The target is a phage tail assembly protein from Gammaproteobacteria.

Target sequence: MMTTEITLDHPIEHNGEMINTLHMRRPKVKDMMRVQQLNAAKTAEQREAKMFINLCEITPEFLEEMDMADYFKLQQAYSGFLPSRSQLQEN

Starting minibinder sequence: DEFEFPENLTPEQMEELLDAMEEAREETREAFKEFFANPGSADSRELAKRVLKIFARHFELNEIYAANQ

Co-folded model of the target and the binder:
């Protein structure tokens, strides 16, 4: 199983500890579908945040405290797991 | 929402979705590059808003793709 390590430039205090590293696991189709089903009434931005909460095993409160640049690192990590069009159409 | 793809996409709609996904992927990469190239610039707030919007669209297109697998 592959995970991507994300180092926070702006560490966050969580439960009395300073957290400076997150680990995002590779998303599967079931992860995307579960987020859609459980959060159907929300915006795409909110479902995206829920996906990161699940993949990094953090809380909504933790995510809300993240520096914006660190949040974008989560987006970059997630994008790196997604295939390009050519990879999806290899056959 | 303007960029809505129906359930059970036709082959033509799937091609359109794949094209839109690749465009969004490229826009996302360029937005990240621009944002991270000049941290703390006077325009950082507006760049951040753009990155959020561009990525949310990319995420949404991938949601649609996953729903049709």
């Amino acid at each position: 199983m592959m995970t991507t390590e994300i180092t926070l430039d702006h560490p966050i205090e969580h439960n009395g500890e300073m957290i400076n590293t997150l680990h995002m696991r590779r998303p599967k189709v079931k992860d995307m579908m579960r987020v859609q089903q459980l959060n159907a009434a929300k915006t795409a931005e909110q479902r995206e945040a829920k996906m990161f909460i699940n993949l990094c095993e953090i809380t909504p409160e933790f995510l809300e405290e993240m520096d914006m640049a660190d949040y974008f690192k989560l987006q970059q990590a997630y994008s790196g797991f997604l295939p390009s069009r050519s990879q999806l159409q290899e056959n | 929402d303007e960029f809505e793809f129906p359930e059970n996409l036709t082959p033509e709609q799937m091609e359109e979705l794949l094209d839109a996904m690749e465009e969004a992927r490229e826009e996302t990469r360029e937005a990240f590059k621009e944002f991270f190239a000049n941290p703390g610039s006077a325009d950082s707030r507006e760049l951040a808003k753009r990155v959020l919007k561009i990525f949310a669209r990319h995420f949404e297109l991938n949601e649609i793709y996953a729903a049709n697998q």

All structures and outcomes here are computed predictions, and none rests on a binding measurement.

Trial 1 makes the mutations E22H, F59V and E63I in the starting binder, the first parent. The variant comes out far behind in the prediction, with no reliable bound arrangement. In the parent, F59 on the second helix sits among target M32, R47, E48, M51 and Y78, and nearby E63 forms a salt bridge with target R47. On the first helix, E22 hydrogen-bonds to the backbone of target R85. Valine cannot fill a ring's space and isoleucine has no charge, so several losses probably add up.

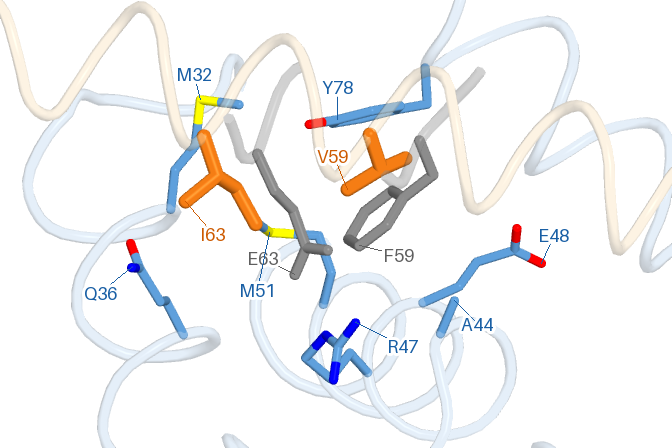
F59V and E63I near target M32, Q36, R47 and Y78, with old side chains in gray, new ones in orange and target residues in blue. Throughout, dashed lines are the polar contacts of just the one model drawn; the text goes by what most predictions agree on, which may be fewer bonds.

Trial 2 pairs F35I with F55L, and the modelled interaction gets much weaker. Binder F35 normally rests on target A69 and F72, while F55 lies against target E48, F52, Q75 and Y78. The variant cannot be placed with confidence. Both replacements are hydrophobic, which suggests that the size or flat shape of at least one ring matters.

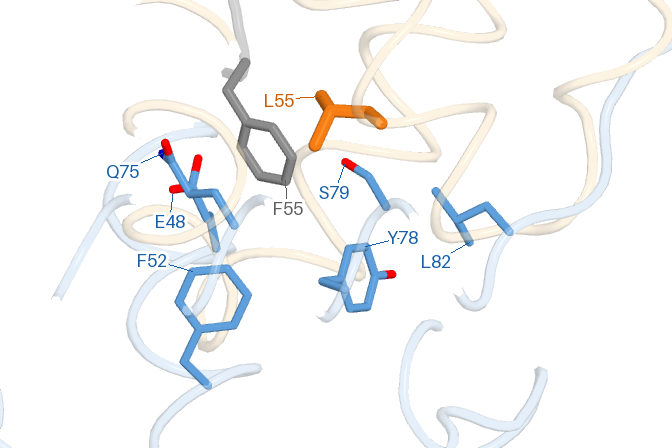
F55L, overlaid on the parent's pose, beside target E48, F52, Q75 and Y78.

With L52Q and E60D, trial 3 falls far behind in the prediction, and its position on the target is uncertain. The parent's L52 touches target F72, and its E60 touches target A44. Glutamine would bring a polar amide to an aromatic surface and aspartate would shorten the reach to the alanine; either could be costly.

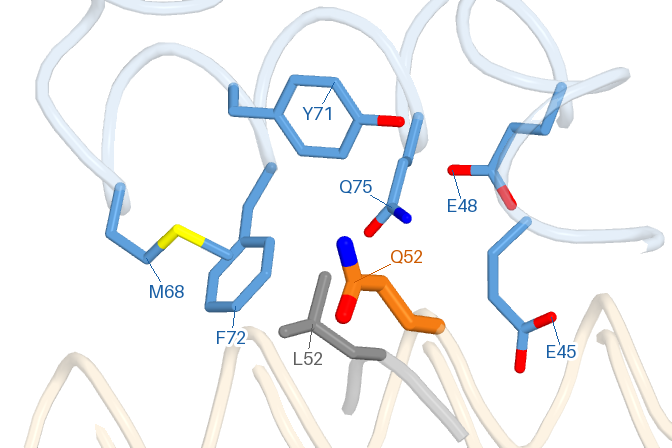
L52Q, superimposed on the parent's pose, near target M68, Y71 and F72.

Trial 4 introduces E22F and A56R, which greatly weaken the modelled interaction. Phenylalanine gives up the side chain that hydrogen-bonds to the backbone of target R85. Arginine might seem a good partner for target E45, but the parent meets that residue with a small alanine, and there may be too little room. No dependable complex is available to check either idea.

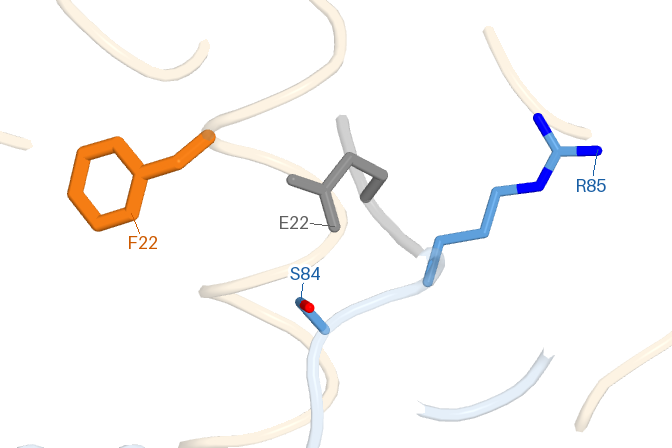
E22F, laid onto the parent's pose, beside target S84 and R85.

Trial 5 combines P39E, H58W and A67R and comes out ahead in the prediction. Where binder H58 touches only target L82, tryptophan covers both S79 and L82. The other mutations show little at the interface: loop residue E39 grazes target A69, and R67, like the alanine before it, only brushes target Q36. The broader ring is the likeliest source of the gain, though it is not tested alone. All three mutations pass into the new parent.

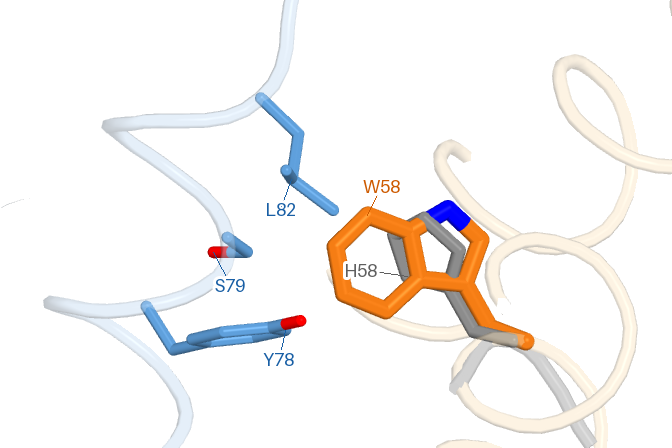
H58W with target Y78, S79 and L82.

In trial 6, L52V, E63N and Y65V make the modelled interaction much weaker, leaving no trustworthy placement. The parent's L52 lies against target M68, Y71 and F72, its E63 pairs with target R47, and its Y65 rests on target L88. Every replacement is shorter and asparagine is also neutral, so lost packing and a lost salt bridge are both plausible causes.

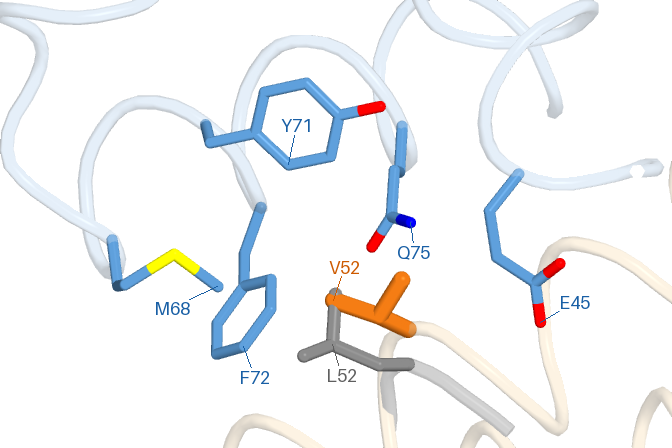
L52V near target M68, Y71 and F72.

Trial 7, carrying A48G and Y65W, comes out behind in the prediction. Without its methyl group, binder position 48 nearly loses touch with target F72. Tryptophan keeps the tyrosine's contact with target L88, and binder N62 gains one with target M32. The glycine is the more likely liability, since it both thins the packing and tends to destabilize a helix.

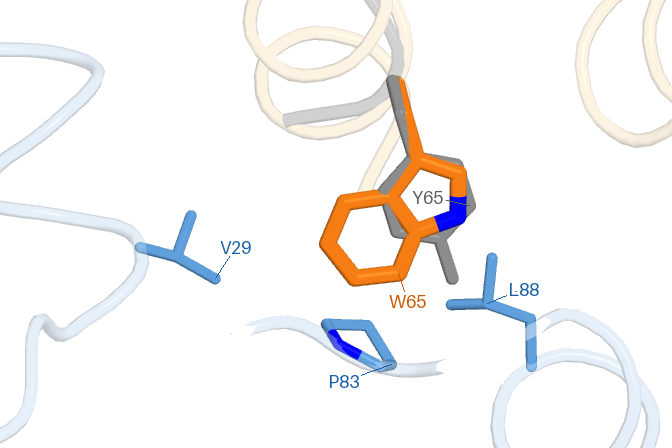
Y65W with target V29, P83 and L88.

F55Y and A66G make up trial 8, and the modelled interaction becomes far weaker. In the parent, F55 fits against target E48, F52 and Q75, and A66 against target M32. The mutations add a hydroxyl at one site and remove a helical methyl group at the other. With the variant's binding geometry unresolved, their effects cannot be separated.

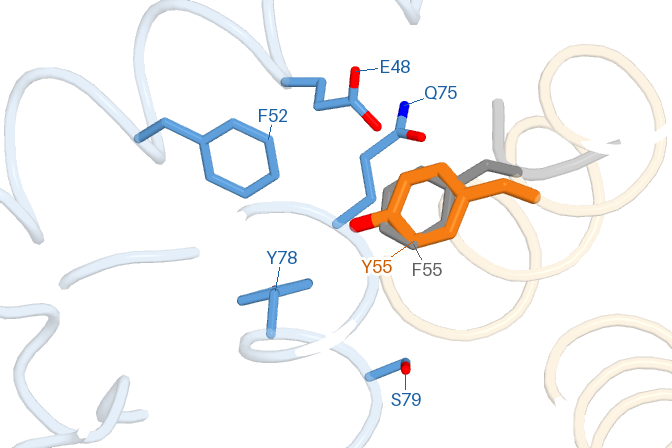
F55Y among target E48, F52, Q75 and Y78.

Trial 9 joins F32M and L52I to F55Y and comes out about level in the prediction, so the parent stays. Methionine preserves the contacts of binder position 32 with target F72, Q75 and Q76, while isoleucine keeps target M68 and F72 but loses Y71. Tyrosine retains the ring's packing and adds a hydrogen bond to the backbone of target Q75, perhaps offsetting contacts lost by binder F36, N62 and Y65. Tyrosine can thus be accommodated at position 55, which casts some suspicion on A66G in trial 8.

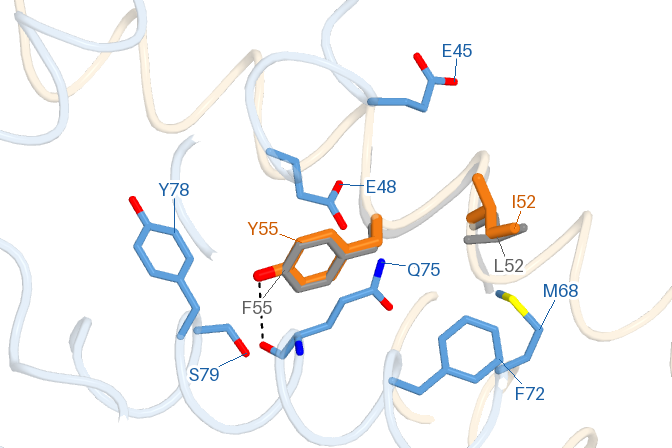
F55Y and L52I with target E48, M68, F72 and Q75.

Trial 10 tests F32L, E39Y and F55Y. The modelled interaction gets much weaker, despite new hydrogen bonds from binder Y39 to target H10 and D67 and from binder Y55 to the backbone of target Q75. Leucine at position 32 no longer reaches that glutamine, and binder N62 leaves target L82. These modest losses do not readily explain so large a drop, but added hydrogen bonds are evidently no guarantee of a gain.

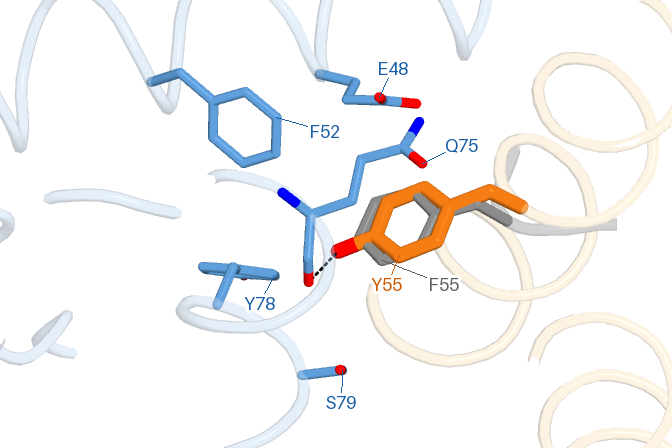
F55Y beside target F52, Q75, Y78 and S79.

E15K and A48V put trial 11 behind in the prediction. Binder E15 forms a salt bridge with target R85, whereas lysine, sharing the arginine's charge, finds no lasting partner. Valine at position 48 keeps target F72 and adds M68. The charge reversal is the simpler explanation, although a branched valine may also suit the helix less well than alanine.

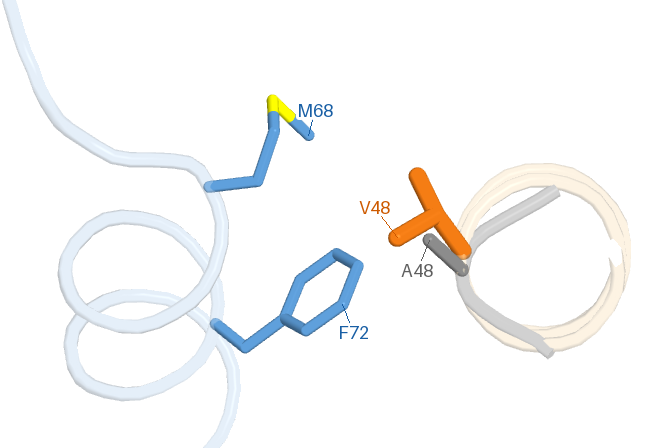
A48V with target M68 and F72.

Trial 12 brings together F32H, W58L and E60Q and ends far behind in the prediction, without a credible bound structure. The parent's F32 covers target F72, Q75 and Q76, its W58 spans target S79 and L82, and its E60 meets target A44. A penalty for losing the tryptophan would agree with trial 5, but the other mutations may share responsibility.

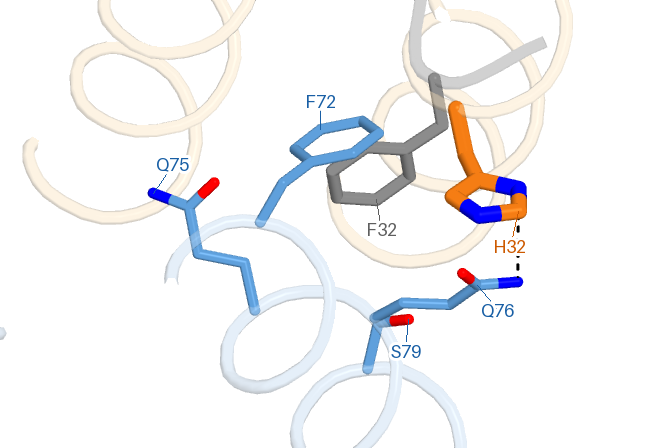
F32H near target F72, Q75, Q76 and S79.

In trial 13 the mutations are E26K and F32Q, and the modelled interaction gets stronger. Glutamine gives up the ring's contact with target F72 but hydrogen-bonds to target Q75 and Q76, still lying against the latter. An amide can both donate and accept hydrogen bonds, which plausibly makes it a better match for two glutamines. The gain comes even though binder F36 loses target F72 and binder N62 loses target L82. Position 26 makes no consistent contact before or after, though an indirect contribution remains possible. Both mutations are carried forward.

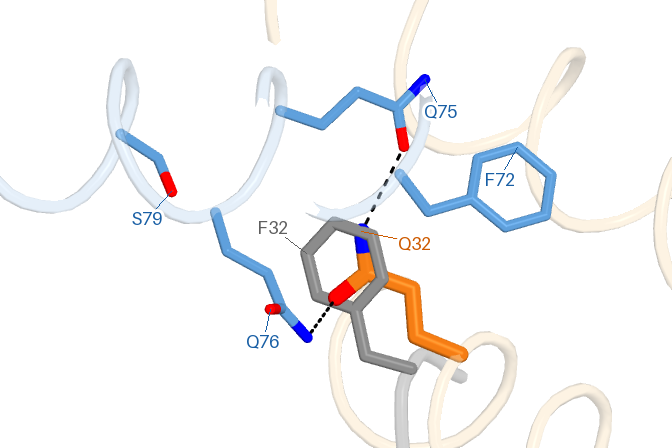
F32Q near target F72, Q75, Q76 and S79.

Trial 14 makes E22P and E63T, and the variant comes out far behind in the prediction. Threonine loses the salt bridge to target R47, and the backbone hydrogen bond with target Q36 goes too. Proline loses the hydrogen bond to target R85 and may distort the first helix. Polar attachments on both helices vanish together, which probably accounts for the size of the effect.

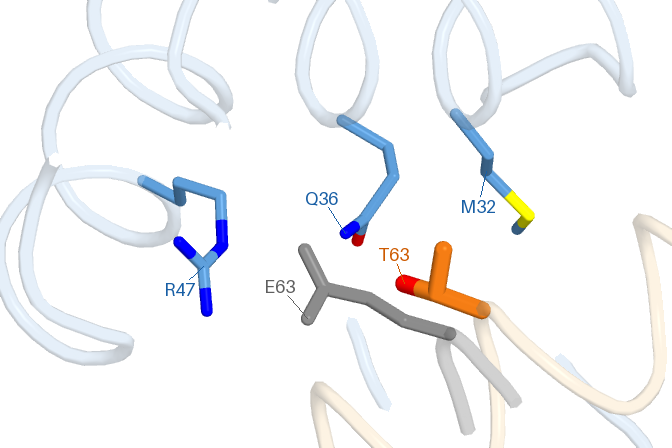
E63T with target M32, Q36 and R47.

With D19E and A56M in trial 15, the modelled interaction gets weaker. Binder D19 has no persistent contact in this parent, and the longer glutamate only skims target R85. Methionine at position 56 lies on target A44, where alanine lay on E45. Together with trial 4, this hints that position 56 suits a small residue, though neither trial isolates it.

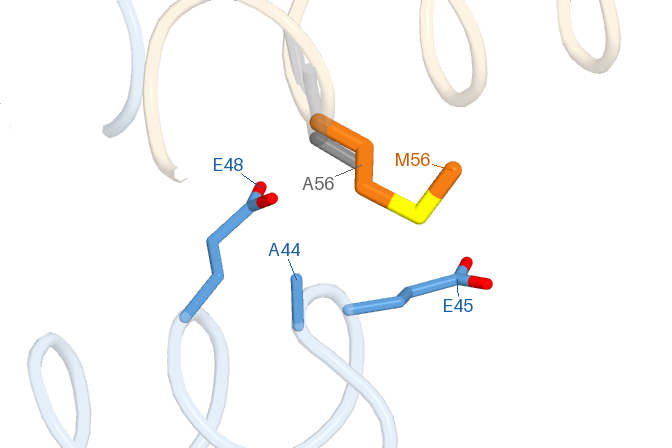
A56M beside target A44, E45 and E48.

Trial 16 combines E22S with F59H and lands far behind in the prediction. Serine loses hold of target R85. Histidine keeps target E48 and Y78 but not R47 or M51, and binder E63 loses its backbone hydrogen bond with target Q36. Fresh packing by binder Q32 and F55 does not compensate. A smaller, more polar ring seems a poor substitute at position 59, although the serine may also contribute.

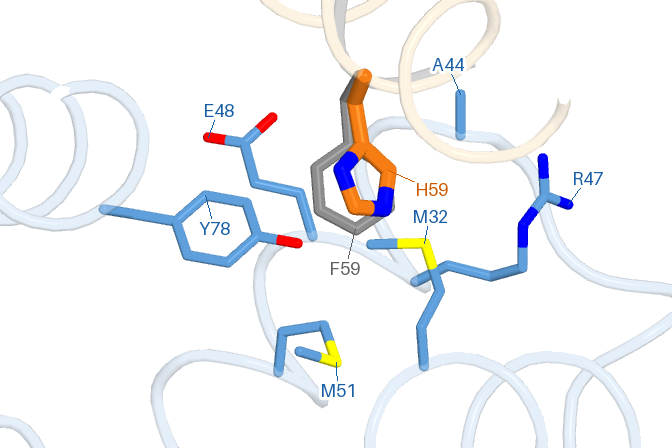
F59H among target R47, E48, M51 and Y78.

Trial 17 introduces M21R and A42P, which strengthen the modelled interaction. Arginine comes just within reach of target P83, where methionine had no regular contact, and binder E22 stops packing against target R85. Loop position 42 has no stable target partner in either form. The contacts do not explain the gain; proline may stiffen the loop, or arginine may suit an exposed site. This variant becomes the parent.

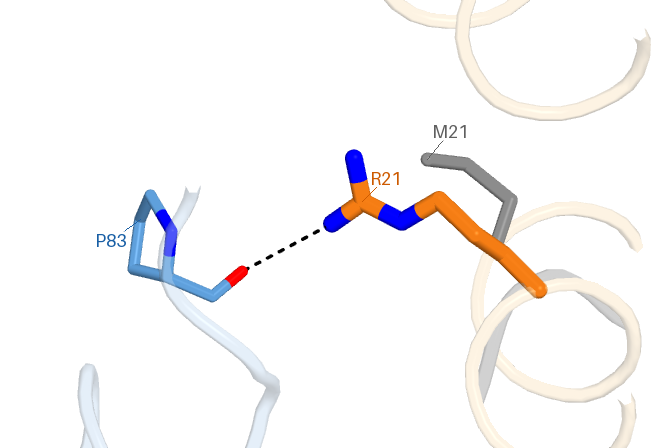
M21R with target P83.

In trial 18, L18F, F35R and F59K leave the modelled interaction much weaker and the binder without a convincing placement. The parent's L18 rests on target R85, its F35 on target M68, A69 and F72, and its F59 on target R47, E48, M51 and Y78. Exchanging two well-packed rings for flexible, charged side chains probably undermines both hydrophobic patches, even with target E48 available to the lysine.

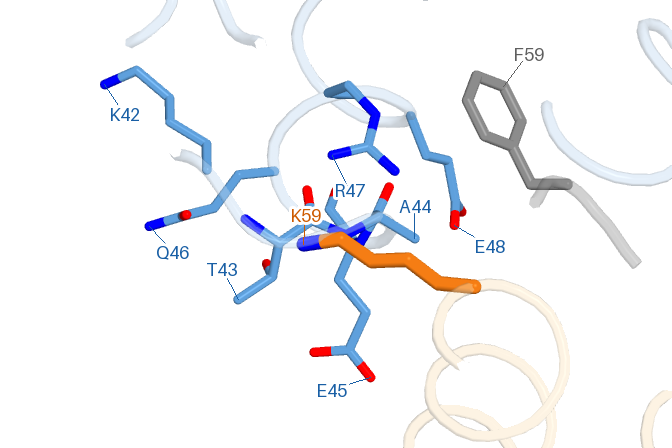
F59K, overlaid on the parent's pose, near target A44, E45, R47 and E48.

The best design is the one from trial 17, carrying M21R, E26K, F32Q, P39E, A42P, H58W and A67R. It comes out far ahead of the start in the prediction, and its interface is modelled with confidence.

Final sequence: DEFEFPENLTPEQMEELLDAREEARKETREAQKEFFANEGSPDSRELAKRVLKIFARWFELNEIYARNQ

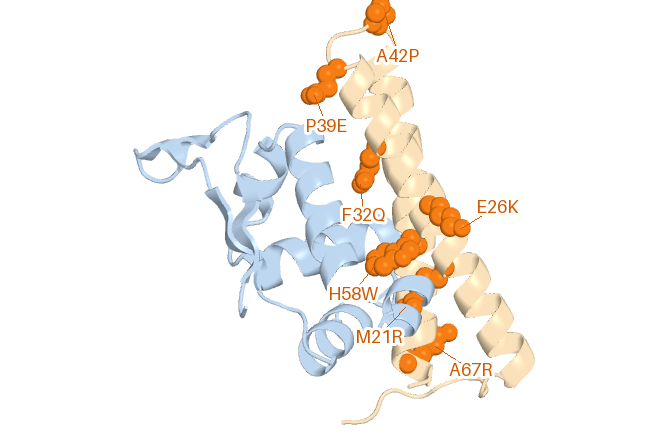
The whole final complex, with the target in pale blue, the binder in pale orange and side chains that differ from the start as orange spheres.

Against this target, the predictions favor a binder that covers two hydrophobic areas. Binder F35, A48, V51 and L52 gather around target F72, with F36 on neighbouring target A69. Along the second helix, large aromatic residues at 55, 58 and 59 cover the surface that includes target M51, F52, Y78 and L82. Alanine appears to suit the close approaches at binder positions 48, 56 and 66.

Around this packing, the favored polar groups complement their partners: glutamine at binder position 32 for target Q75 and Q76, glutamate at 63 for target R47, and acidic residues at 15 and 19 for target R85. Binder R25 adds hydrogen bonds to the target backbone at S79 and L82.

Because the mutations come in groups, each preference is an inference. With that limit, the predictions argue against shrinking or charging the binder's rings at 35, 55, 58 and 59, replacing its glutamates at 15, 22 or 63, enlarging position 56, and putting glycine or proline at helical contact sites. They favor new hydrogen bonds only in some settings, with the main hydrophobic contacts kept in place.